# Substitutions in a minibinder against a bacterial glycosyltransferase

The target was a glycosyltransferase family 2 protein from *Glutamicibacter arilaitensis*, possibly a single domain of it.

Target sequence: MRKAVKSTMTLIPGRISVVIPAYNQEAYICDALSSLVRQKLGRWELEVLVVDDASDDQTAALVRSYQDQLPGLKLISLTENAGVSAARNAGLEQATGEYFTFLDPDDWYSPSTWKRWPNP

Starting binder: SLPMLISADYYAKREYEELKEAVKELIKEVKKALKEKDKKALRKLYKLARYYRINFNGLKRVMKKYGVKLDVSELEKLFKELDKLIKKVKKALQ

Backbone model:
């Protein structure tokens, strides 16, 4: 249980937060997200956080189209392009998983990536 | 292959060192643009200074959230110097 001090953060055991910083990645973002849809998670839970660094292409719309396929997907929209490091930090500020990692929007995971991890 | 989970300490140290070097270079470029009275460069560098401040503030919040203890005093000093230069930039752009 949290203390009365609100500065204490509780991370959720068994959850991995995948932070995806994205700026004008309409050409690649669907492949990255599809690779996460296909993950065989075992006992792990994924929290997928896409941070849209004020894209002016179809990046955000494409991300929103995945919300039904990735129930834990969160889209964090920044109001101005502040760069990849600011986007990563914004994602980590909202992350709730025991562990975190980054996935660049032009990269992807194999289907069994997290099945090999120890149980939570 | 398995994804690499990232320790918050490792992430914060790498981001800190990169940002520190970026701010050092920004200070140098602002001084040059002020000397040359290059208003187009000054507008770009003013925006970049804002972005580096946002990045640093975000990094400090991440460090607090994950309990990372890293001495950031050198970067605080660099931002103090940058803030003084940015006041000159704002005057030059009036």
């Amino acid at each position: 249980m949290r203390k009365a001090v609100k500065s204490t953060m509780t991370l959720i055991p068994g959850r991995i937060s995948v932070v995806i910083p994205a700026y004008n990645q309409e050409a690649y973002i669907c492949d990255a997200l599809s690779s996460l849809v296909r993950q065989k998670l075992g006992r792990w839970e994924l929290e997928v956080l896409v941070v849209d660094d004020a894209s002016d292409d179809q990046t955000a719309a494409l991300v929103r189209s995945y919300q039904d396929q990735l129930p834990g997907l969160k889209l964090i929209s920044l109001t101005e392009n502040a760069g990849v490091s600011a986007a990563r930090n914004a994602g980590l500020e909202q992350a709730t998983g025991e562990y975190f990692t980054f996935l660049d929007p032009d990269d992807w995971y194999s289907p069994s990536t997290w099945k090999r991890w120890p149980n939570p | 292959s398995l994804p690499m989970l990232i320790s918050a300490d490792y992430y914060a140290k790498r981001e800190y060192e990169e940002l520190k070097e970026a701010v050092k270079e920004l200070i140098k470029e602002v001084k040059k643009a002020l000397k040359e009275k290059d208003k187009k460069a000054l507008r770009k560098l003013y925006k970049l200074a804002r972005y580096y401040r946002i990045n640093f503030n975000g990094l400090k919040r991440v460090m607090k959230k994950y309990g990372v203890k890293l001495d950031v005093s050198e970067l605080e000093k660099l931002f103090k110097e940058l803030d003084k230069l940015i006041k000159k930039v704002k005057k030059a752009l009036q």

All structures and effects described here came from computational prediction, and none was measured.

## Step 1: Positions 11 and 66

This step changed binder tyrosine 11 to phenylalanine and tyrosine 66 to lysine. Tyr11, in helix 1, had hydrogen-bonded to target Asn89 and touched Leu92 and Phe102. Tyr66, in helix 2, had rested against target Leu11, Leu92 and Phe100.

Computed binding went down sharply. Phe11 kept its neighbors but had no hydroxyl for the hydrogen bond. Lys66 left target Leu11 and Phe100 and bonded to the backbone of Leu92 and Ala95, while binder Lys65 lost its backbone bonds there. Either substitution could have been responsible.

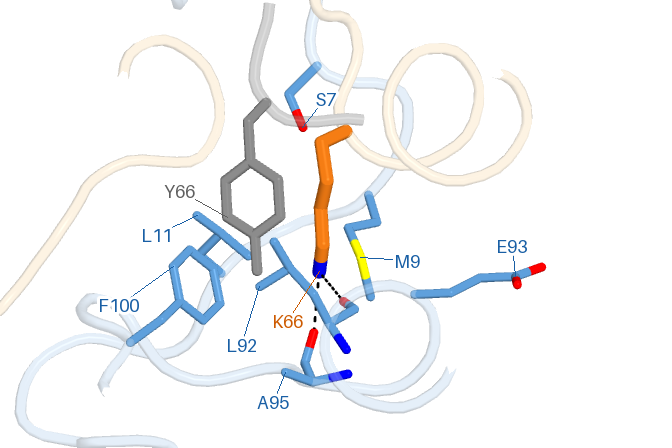
Tyrosine 66 to lysine near target Leu11, Leu92 and Phe100, with the old side chain gray, the new one orange and target residues blue. The close-ups each come from a single predicted structure, whose polar contacts are dashed; a bond that most other predictions lack is treated as absent in the text.

## Step 2: Positions 5 and 75

Binder leucine 5 to methionine came with leucine 75 to isoleucine. Leu5, in the N-terminal loop, had touched target Tyr99, while Leu75, in helix 3, had no lasting contact.

Predicted affinity was essentially unchanged, and neither substitution was kept. Met5 also reached target Trp117, with no evident benefit, and Ile75 stayed out of the interface.

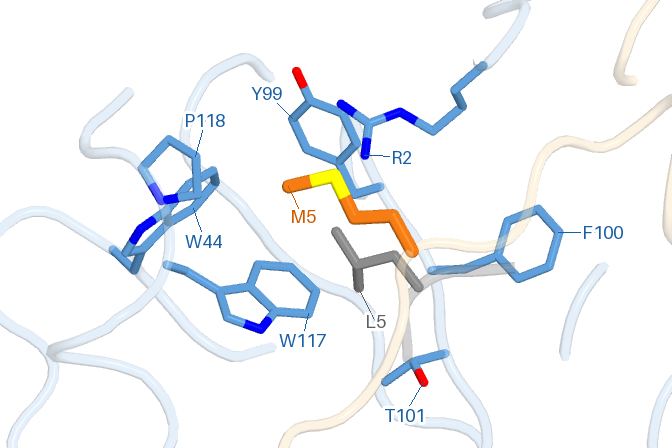
Leucine 5 to methionine, with target Tyr99 and Trp117.

## Step 3: Positions 6 and 55

The substitutions were binder isoleucine 6 to phenylalanine and asparagine 55 to aspartate. Ile6, in the loop, had paired backbone to backbone with target Phe100 and touched Phe100 and Phe102. Asn55, in helix 2, had bonded through its backbone to target Asn89.

Computed binding held about level, so the starting design remained the running best. Phe6 preserved the contacts, suggesting room for different hydrophobic side chains. Asp55 bonded instead to the backbone of target Ala86.

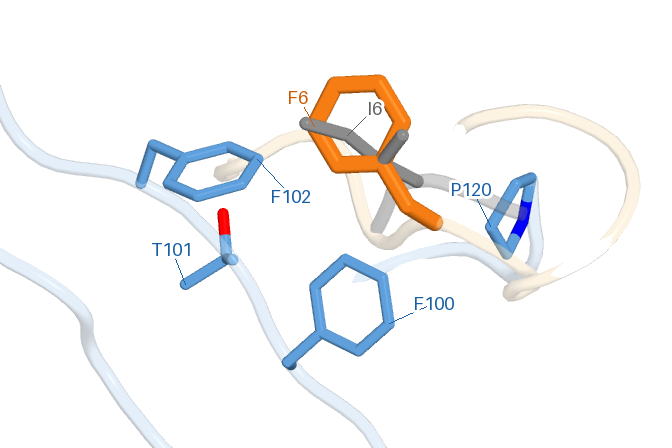
Isoleucine 6 to phenylalanine, with target Phe100 and Phe102.

## Step 4: Positions 11 and 65

Binder tyrosine 11 to phenylalanine was paired with lysine 65 to isoleucine. Tyr11 had bonded to target Asn89. Lys65, in helix 2, had touched target Met9 and Glu93 and bonded to the backbone of Leu92, Glu93 and Ala95.

The pair was predicted to destabilize the complex severely, and was dropped. The binder could not be placed reliably, leaving the new contacts unknown. Both replacements removed hydrogen-bonding groups, a plausible but unconfirmed cause.

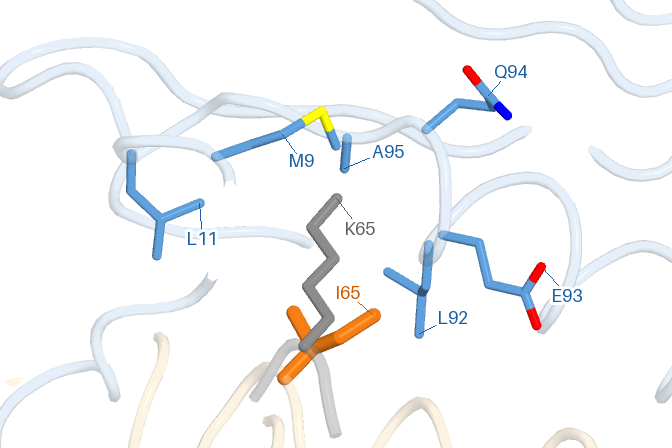
Lysine 65 to isoleucine, with target Met9, Leu92, Glu93 and Ala95.

## Step 5: Positions 3 and 6

The binder's loop received proline 3 to phenylalanine and isoleucine 6 to valine. Pro3 had touched target Tyr109, Thr113 and Trp114, and Ile6 had lain along Phe100 and Phe102.

Predicted affinity increased, making this the running best. Phe3 contacted a different patch, target Leu36, Gln39 and Trp117. Val6 kept the backbone pairing and added target Thr101. Valine favors extended backbones and may have suited this strand, though the ring could equally have supplied the gain.

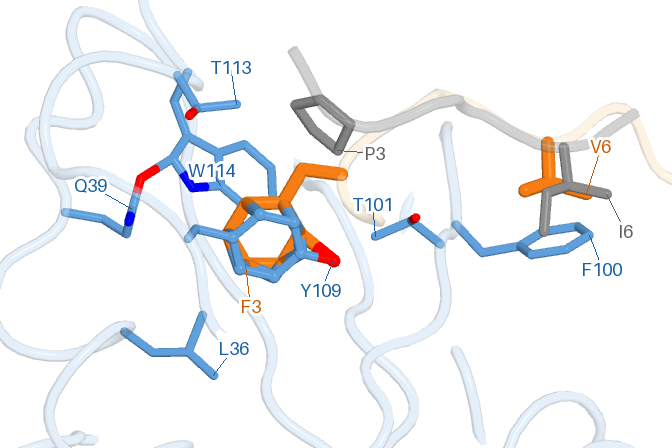
Proline 3 to phenylalanine and isoleucine 6 to valine, with target Leu36, Gln39, Phe100 and Trp114.

## Step 6: Positions 5 and 58

Next came binder leucine 5 to isoleucine and glycine 58 to leucine. Leu5 had touched target Tyr99 and Trp117, while Gly58, in helix 2, had only grazed Asn89 and Glu93.

The combination was computed to be highly unfavorable and was discarded. Ile5 added target Pro118. Leu58 pressed against target Asn89, which lost its bond to binder Asn55. A bulky side chain in place of glycine may have crowded the facing helices.

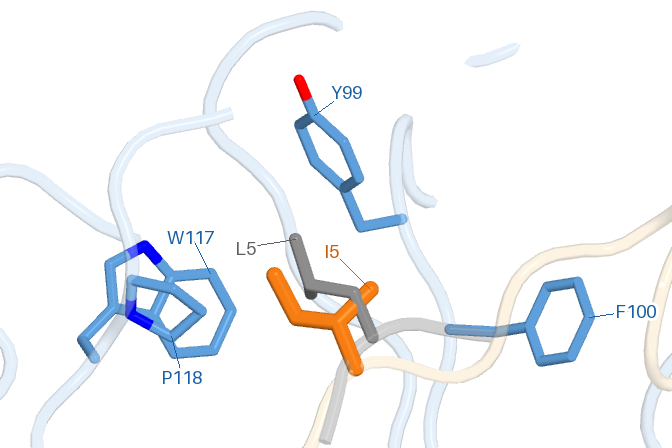
Leucine 5 to isoleucine, with target Tyr99, Trp117 and Pro118.

## Step 7: Positions 3 and 66

Binder phenylalanine 3 to histidine accompanied tyrosine 66 to glutamine. Phe3 had touched target Leu36, Gln39 and Trp117. Tyr66 had covered target Leu11, Leu92 and Phe100 and bonded to the Leu92 backbone.

Computed binding fell steeply, and the running best stood. The binder shifted, His3 found no lasting partner, and Gln66 merely brushed the target. Both polar replacements probably matched these largely hydrophobic patches poorly.

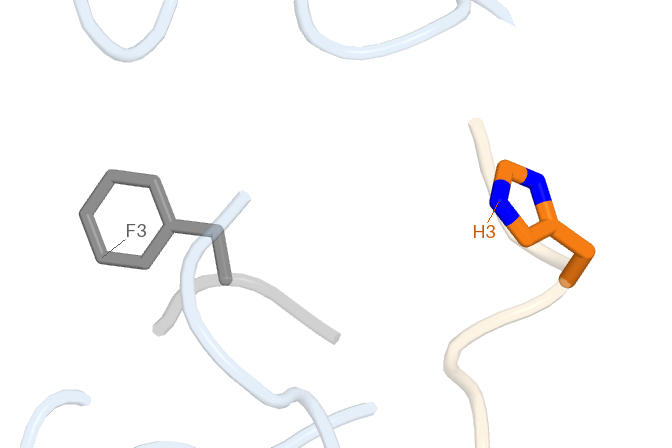
Phenylalanine 3 to histidine, with the old binder overlaid on the new pose and no target residue near enough to draw.

## Step 8: Positions 4 and 51

This step made binder methionine 4 to proline and tyrosine 51 to glutamine. The Met4 backbone, in the loop, had bonded to target Thr101. Tyr51, in helix 2, had touched target Ala82 and bonded to the Asn81 backbone.

The pair was predicted to stabilize the complex and became the running best. The binder shifted, but both positions kept those contacts, and Gln51 added a bond to the side chain of target Asn81. The extra amide interaction, a loop stiffened by proline, or both may have contributed.

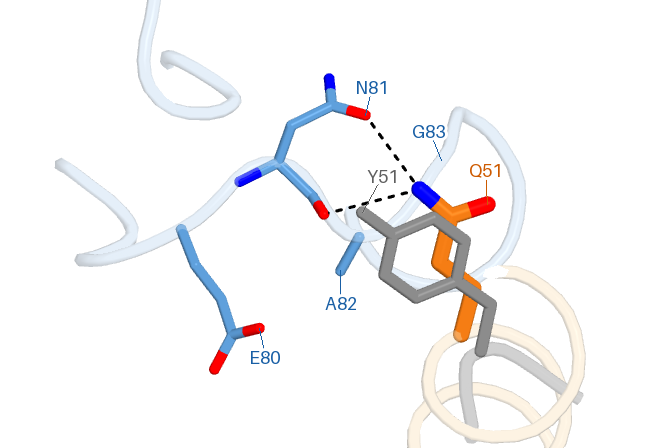
Tyrosine 51 to glutamine, with target Asn81 and Ala82.

## Step 9: Positions 8, 14 and 61

The binder took alanine 8 to glutamate, arginine 14 to methionine and arginine 61 to leucine. In helix 1, Ala8 had touched target Phe100, and Arg14 had sat near the like-charged target Arg88. Arg61, in helix 2, had formed a salt bridge with target Glu93.

Predicted affinity decreased greatly, and none was kept. Met14 removed the charge pairing with Arg88, but Leu61 gave up the salt bridge, and Glu8 put a charge against target Tyr99 and Phe100. The binder shifted and Val6 lost its backbone pairing. Those costs probably outweighed any relief of repulsion.

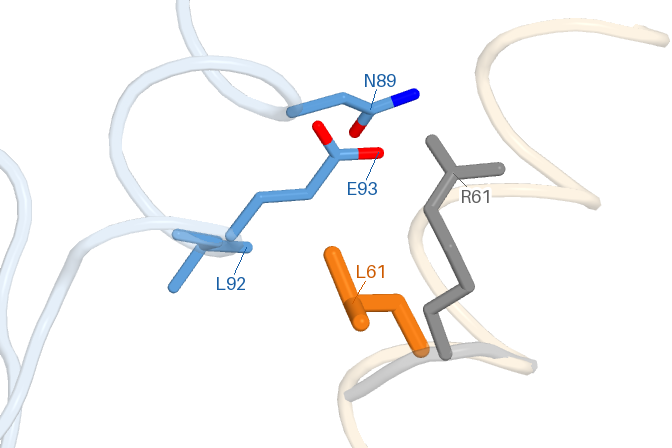
Arginine 61 to leucine, with target Leu92 and Glu93 and the old binder overlaid on the new pose.

## Step 10: Positions 3, 57 and 79

Binder phenylalanine 3 to proline came with asparagine 57 to aspartate and phenylalanine 79 to methionine. Phe3 had by then settled against target Val18 and Thr101. Asn57, in helix 2, and Phe79, in helix 3, had no lasting target contacts.

Computed binding went up, and all three were carried forward. The restored Pro3 touched target Thr101, Leu103 and Trp114, and its backbone bonded to Trp117. Proline may have fitted better now that Pro4 followed it. Asp57 and Met79 made no lasting contacts, but indirect effects remained possible.

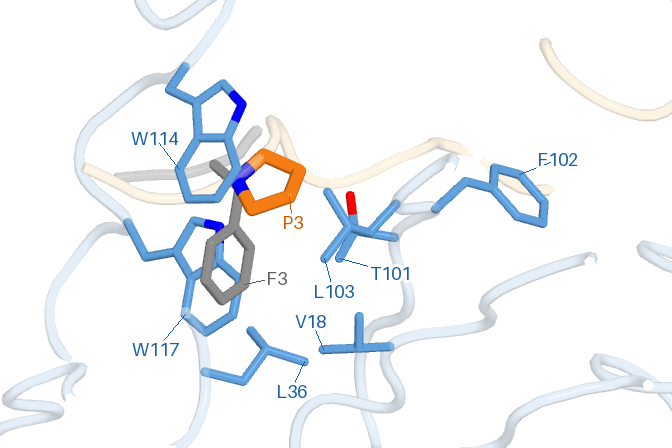
Phenylalanine 3 to proline, with target Thr101, Leu103, Trp114 and Trp117.

## Step 11: Positions 1 and 66

The substitutions were binder serine 1 to methionine and tyrosine 66 to arginine. The terminal Ser1 had touched target Trp114, and Tyr66 had rested on Leu11 and Phe100.

Together they were expected to hurt binding and were set aside. Both kept their neighbors and added hydrogen bonds, Met1 to target Gln39 and Arg66 to the backbone of Gly97 and Glu98. The contacts did not explain the decline, although arginine may have suited this hydrophobic patch less than a ring.

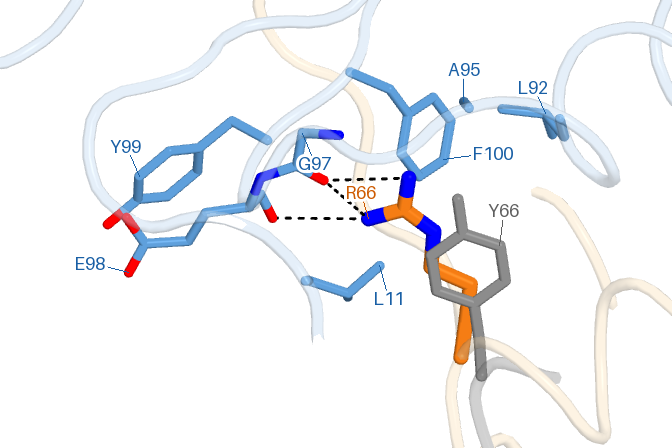
Tyrosine 66 to arginine, with target Leu11, Gly97, Glu98 and Phe100.

## Step 12: Positions 4, 7 and 72

Three binder loop positions changed: proline 4 to methionine, serine 7 to proline and valine 72 to isoleucine. Pro4 had bonded through its backbone to target Thr101, Ser7 had skimmed Phe100, and Val72 had no lasting partner.

This set was computed to be unfavorable and was not retained. Contacts at those positions stayed the same, but binder Leu5 lost target Ile16 and Pro3 gained neighbors. Altered loop geometry was a possible cause.

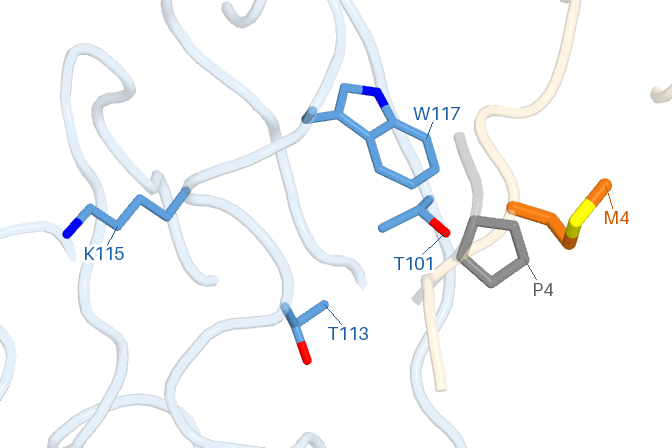
Proline 4 to methionine, with target Thr101 and Trp117.

## Step 13: Positions 54 and 61

Helix 2 of the binder received isoleucine 54 to lysine and arginine 61 to phenylalanine. Ile54 had touched target Glu80 and Ala82, and Arg61 had paired with Glu93.

Predicted affinity decreased, leaving the running best in place. Lys54 formed a salt bridge with target Glu80, but Phe61 could not retain the one with Glu93. Binder Gln51 also lost its bonds to target Asn81. The new charge pair apparently failed to cover these losses.

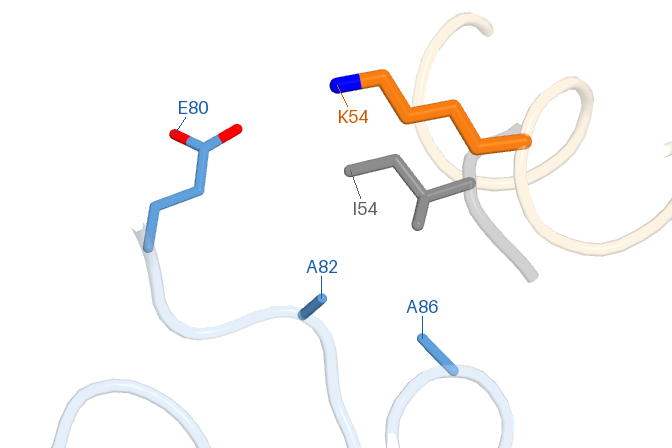
Isoleucine 54 to lysine, with target Glu80 and Ala82.

## Step 14: Positions 4 and 5

Binder proline 4 to methionine was combined with leucine 5 to methionine. Pro4 had bonded to target Thr101, and Leu5 had nestled among Ile16, Tyr99, Trp117 and Pro118.

Computed binding went down, and both were dropped. Met4 kept the backbone bond, but Met5 touched only target Tyr99. Since Met5 had been tolerated in step 2, its cost may have depended on the surrounding loop. As in step 12, removing Pro4 coincided with losing target Ile16.

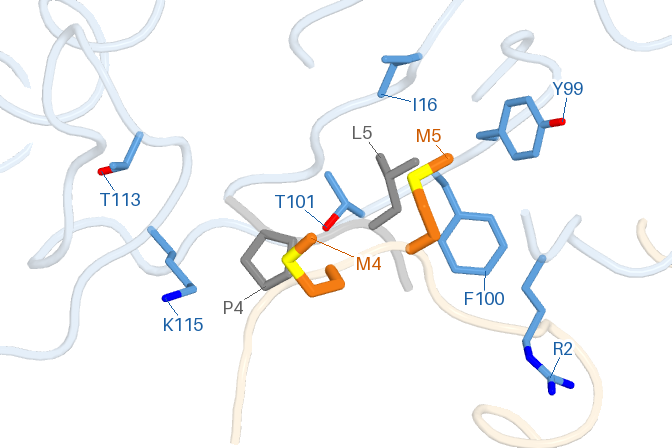
Leucine 5 to methionine and proline 4 to methionine, with target Ile16, Tyr99 and Thr101.

## Step 15: Positions 62 and 65

This step changed binder valine 62 to isoleucine and lysine 65 to isoleucine, both in helix 2. Val62 had touched target Asn89 and Leu92, and Lys65 had bonded to the backbone of Leu92, Glu93 and Ala95.

The pair was predicted to destabilize the complex strongly and was rejected. Ile62 added target Glu93, while Ile65 contacted target Lys6, Ser7 and Glu93 and lacked lysine's bonds. Lysine's amine had probably satisfied exposed carbonyls at the end of the target helix, which fits step 4 too.

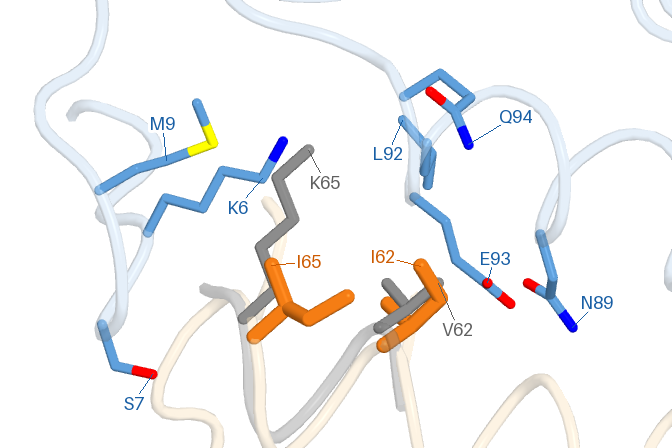
Lysine 65 to isoleucine and valine 62 to isoleucine, with target Lys6, Ser7, Leu92 and Glu93.

## Step 16: Positions 2 and 8

Binder leucine 2 to lysine came with alanine 8 to lysine. Leu2, in the loop, had touched target Gln39 and Trp117 and paired with the Lys115 backbone. Ala8 had rested on target Phe100.

These substitutions were expected to hurt binding badly and were not kept. The binder shifted, and Lys2 only grazed target Arg116 and Trp117, perhaps repelled by nearby positive charges. Lys8 still touched target Phe100, where a charge may again have been unwelcome.

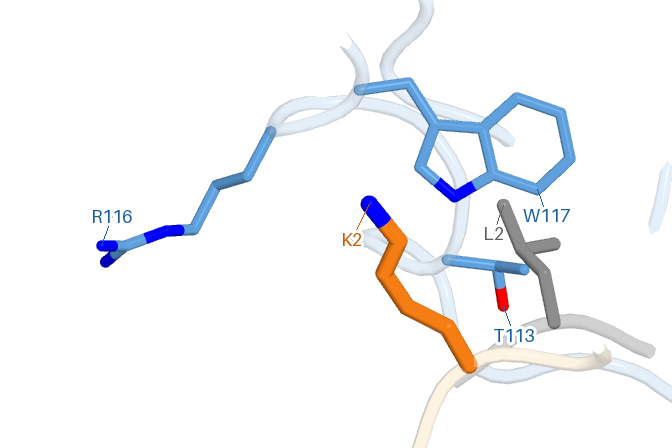
Leucine 2 to lysine, with target Arg116 and Trp117 and the old binder overlaid on the new pose.

## The final design

The overall best was the step 10 design, with a confidently modelled interface and far higher predicted affinity than the start. It differed by Pro4, Val6, Gln51, Asp57 and Met79.

Final binder: SLPPLVSADYYAKREYEELKEAVKELIKEVKKALKEKDKKALRKLYKLARQYRINFDGLKRVMKKYGVKLDVSELEKLMKELDKLIKKVKKALQ

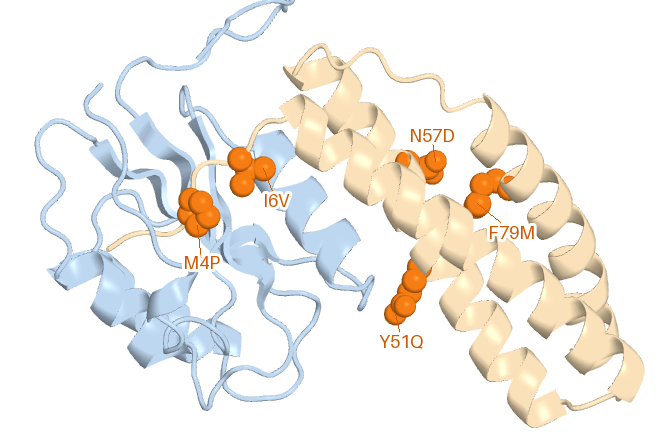
The final complex, with the target pale blue, the binder pale orange and side chains differing from the start as orange spheres.

## What this target wants

Because substitutions came in groups, single-position preferences remained inferences. The predictions favored a hydrophobic, proline-stiffened binder loop: Leu2, Pro3, Pro4 and Leu5 near target Tyr99, Thr101, Trp114 and Trp117, then a hydrophobic residue 6 paired with the Phe100 backbone.

Along the target helix, they favored binder Tyr11 bonding to Asn89, Arg61 pairing with Glu93 and Lys65 capping the backbone at the helix end. Binder Tyr66 supplied a ring for target Leu11 and Phe100, while Gln51 and Ile54 offered an amide and a nonpolar surface to the loop from Glu80 to Ala82.

They disfavored designs with charges at binder positions 2 or 8, bulk at 58, nonpolar replacements at 61 or 65, or loss of either interface tyrosine, Tyr11 or Tyr66.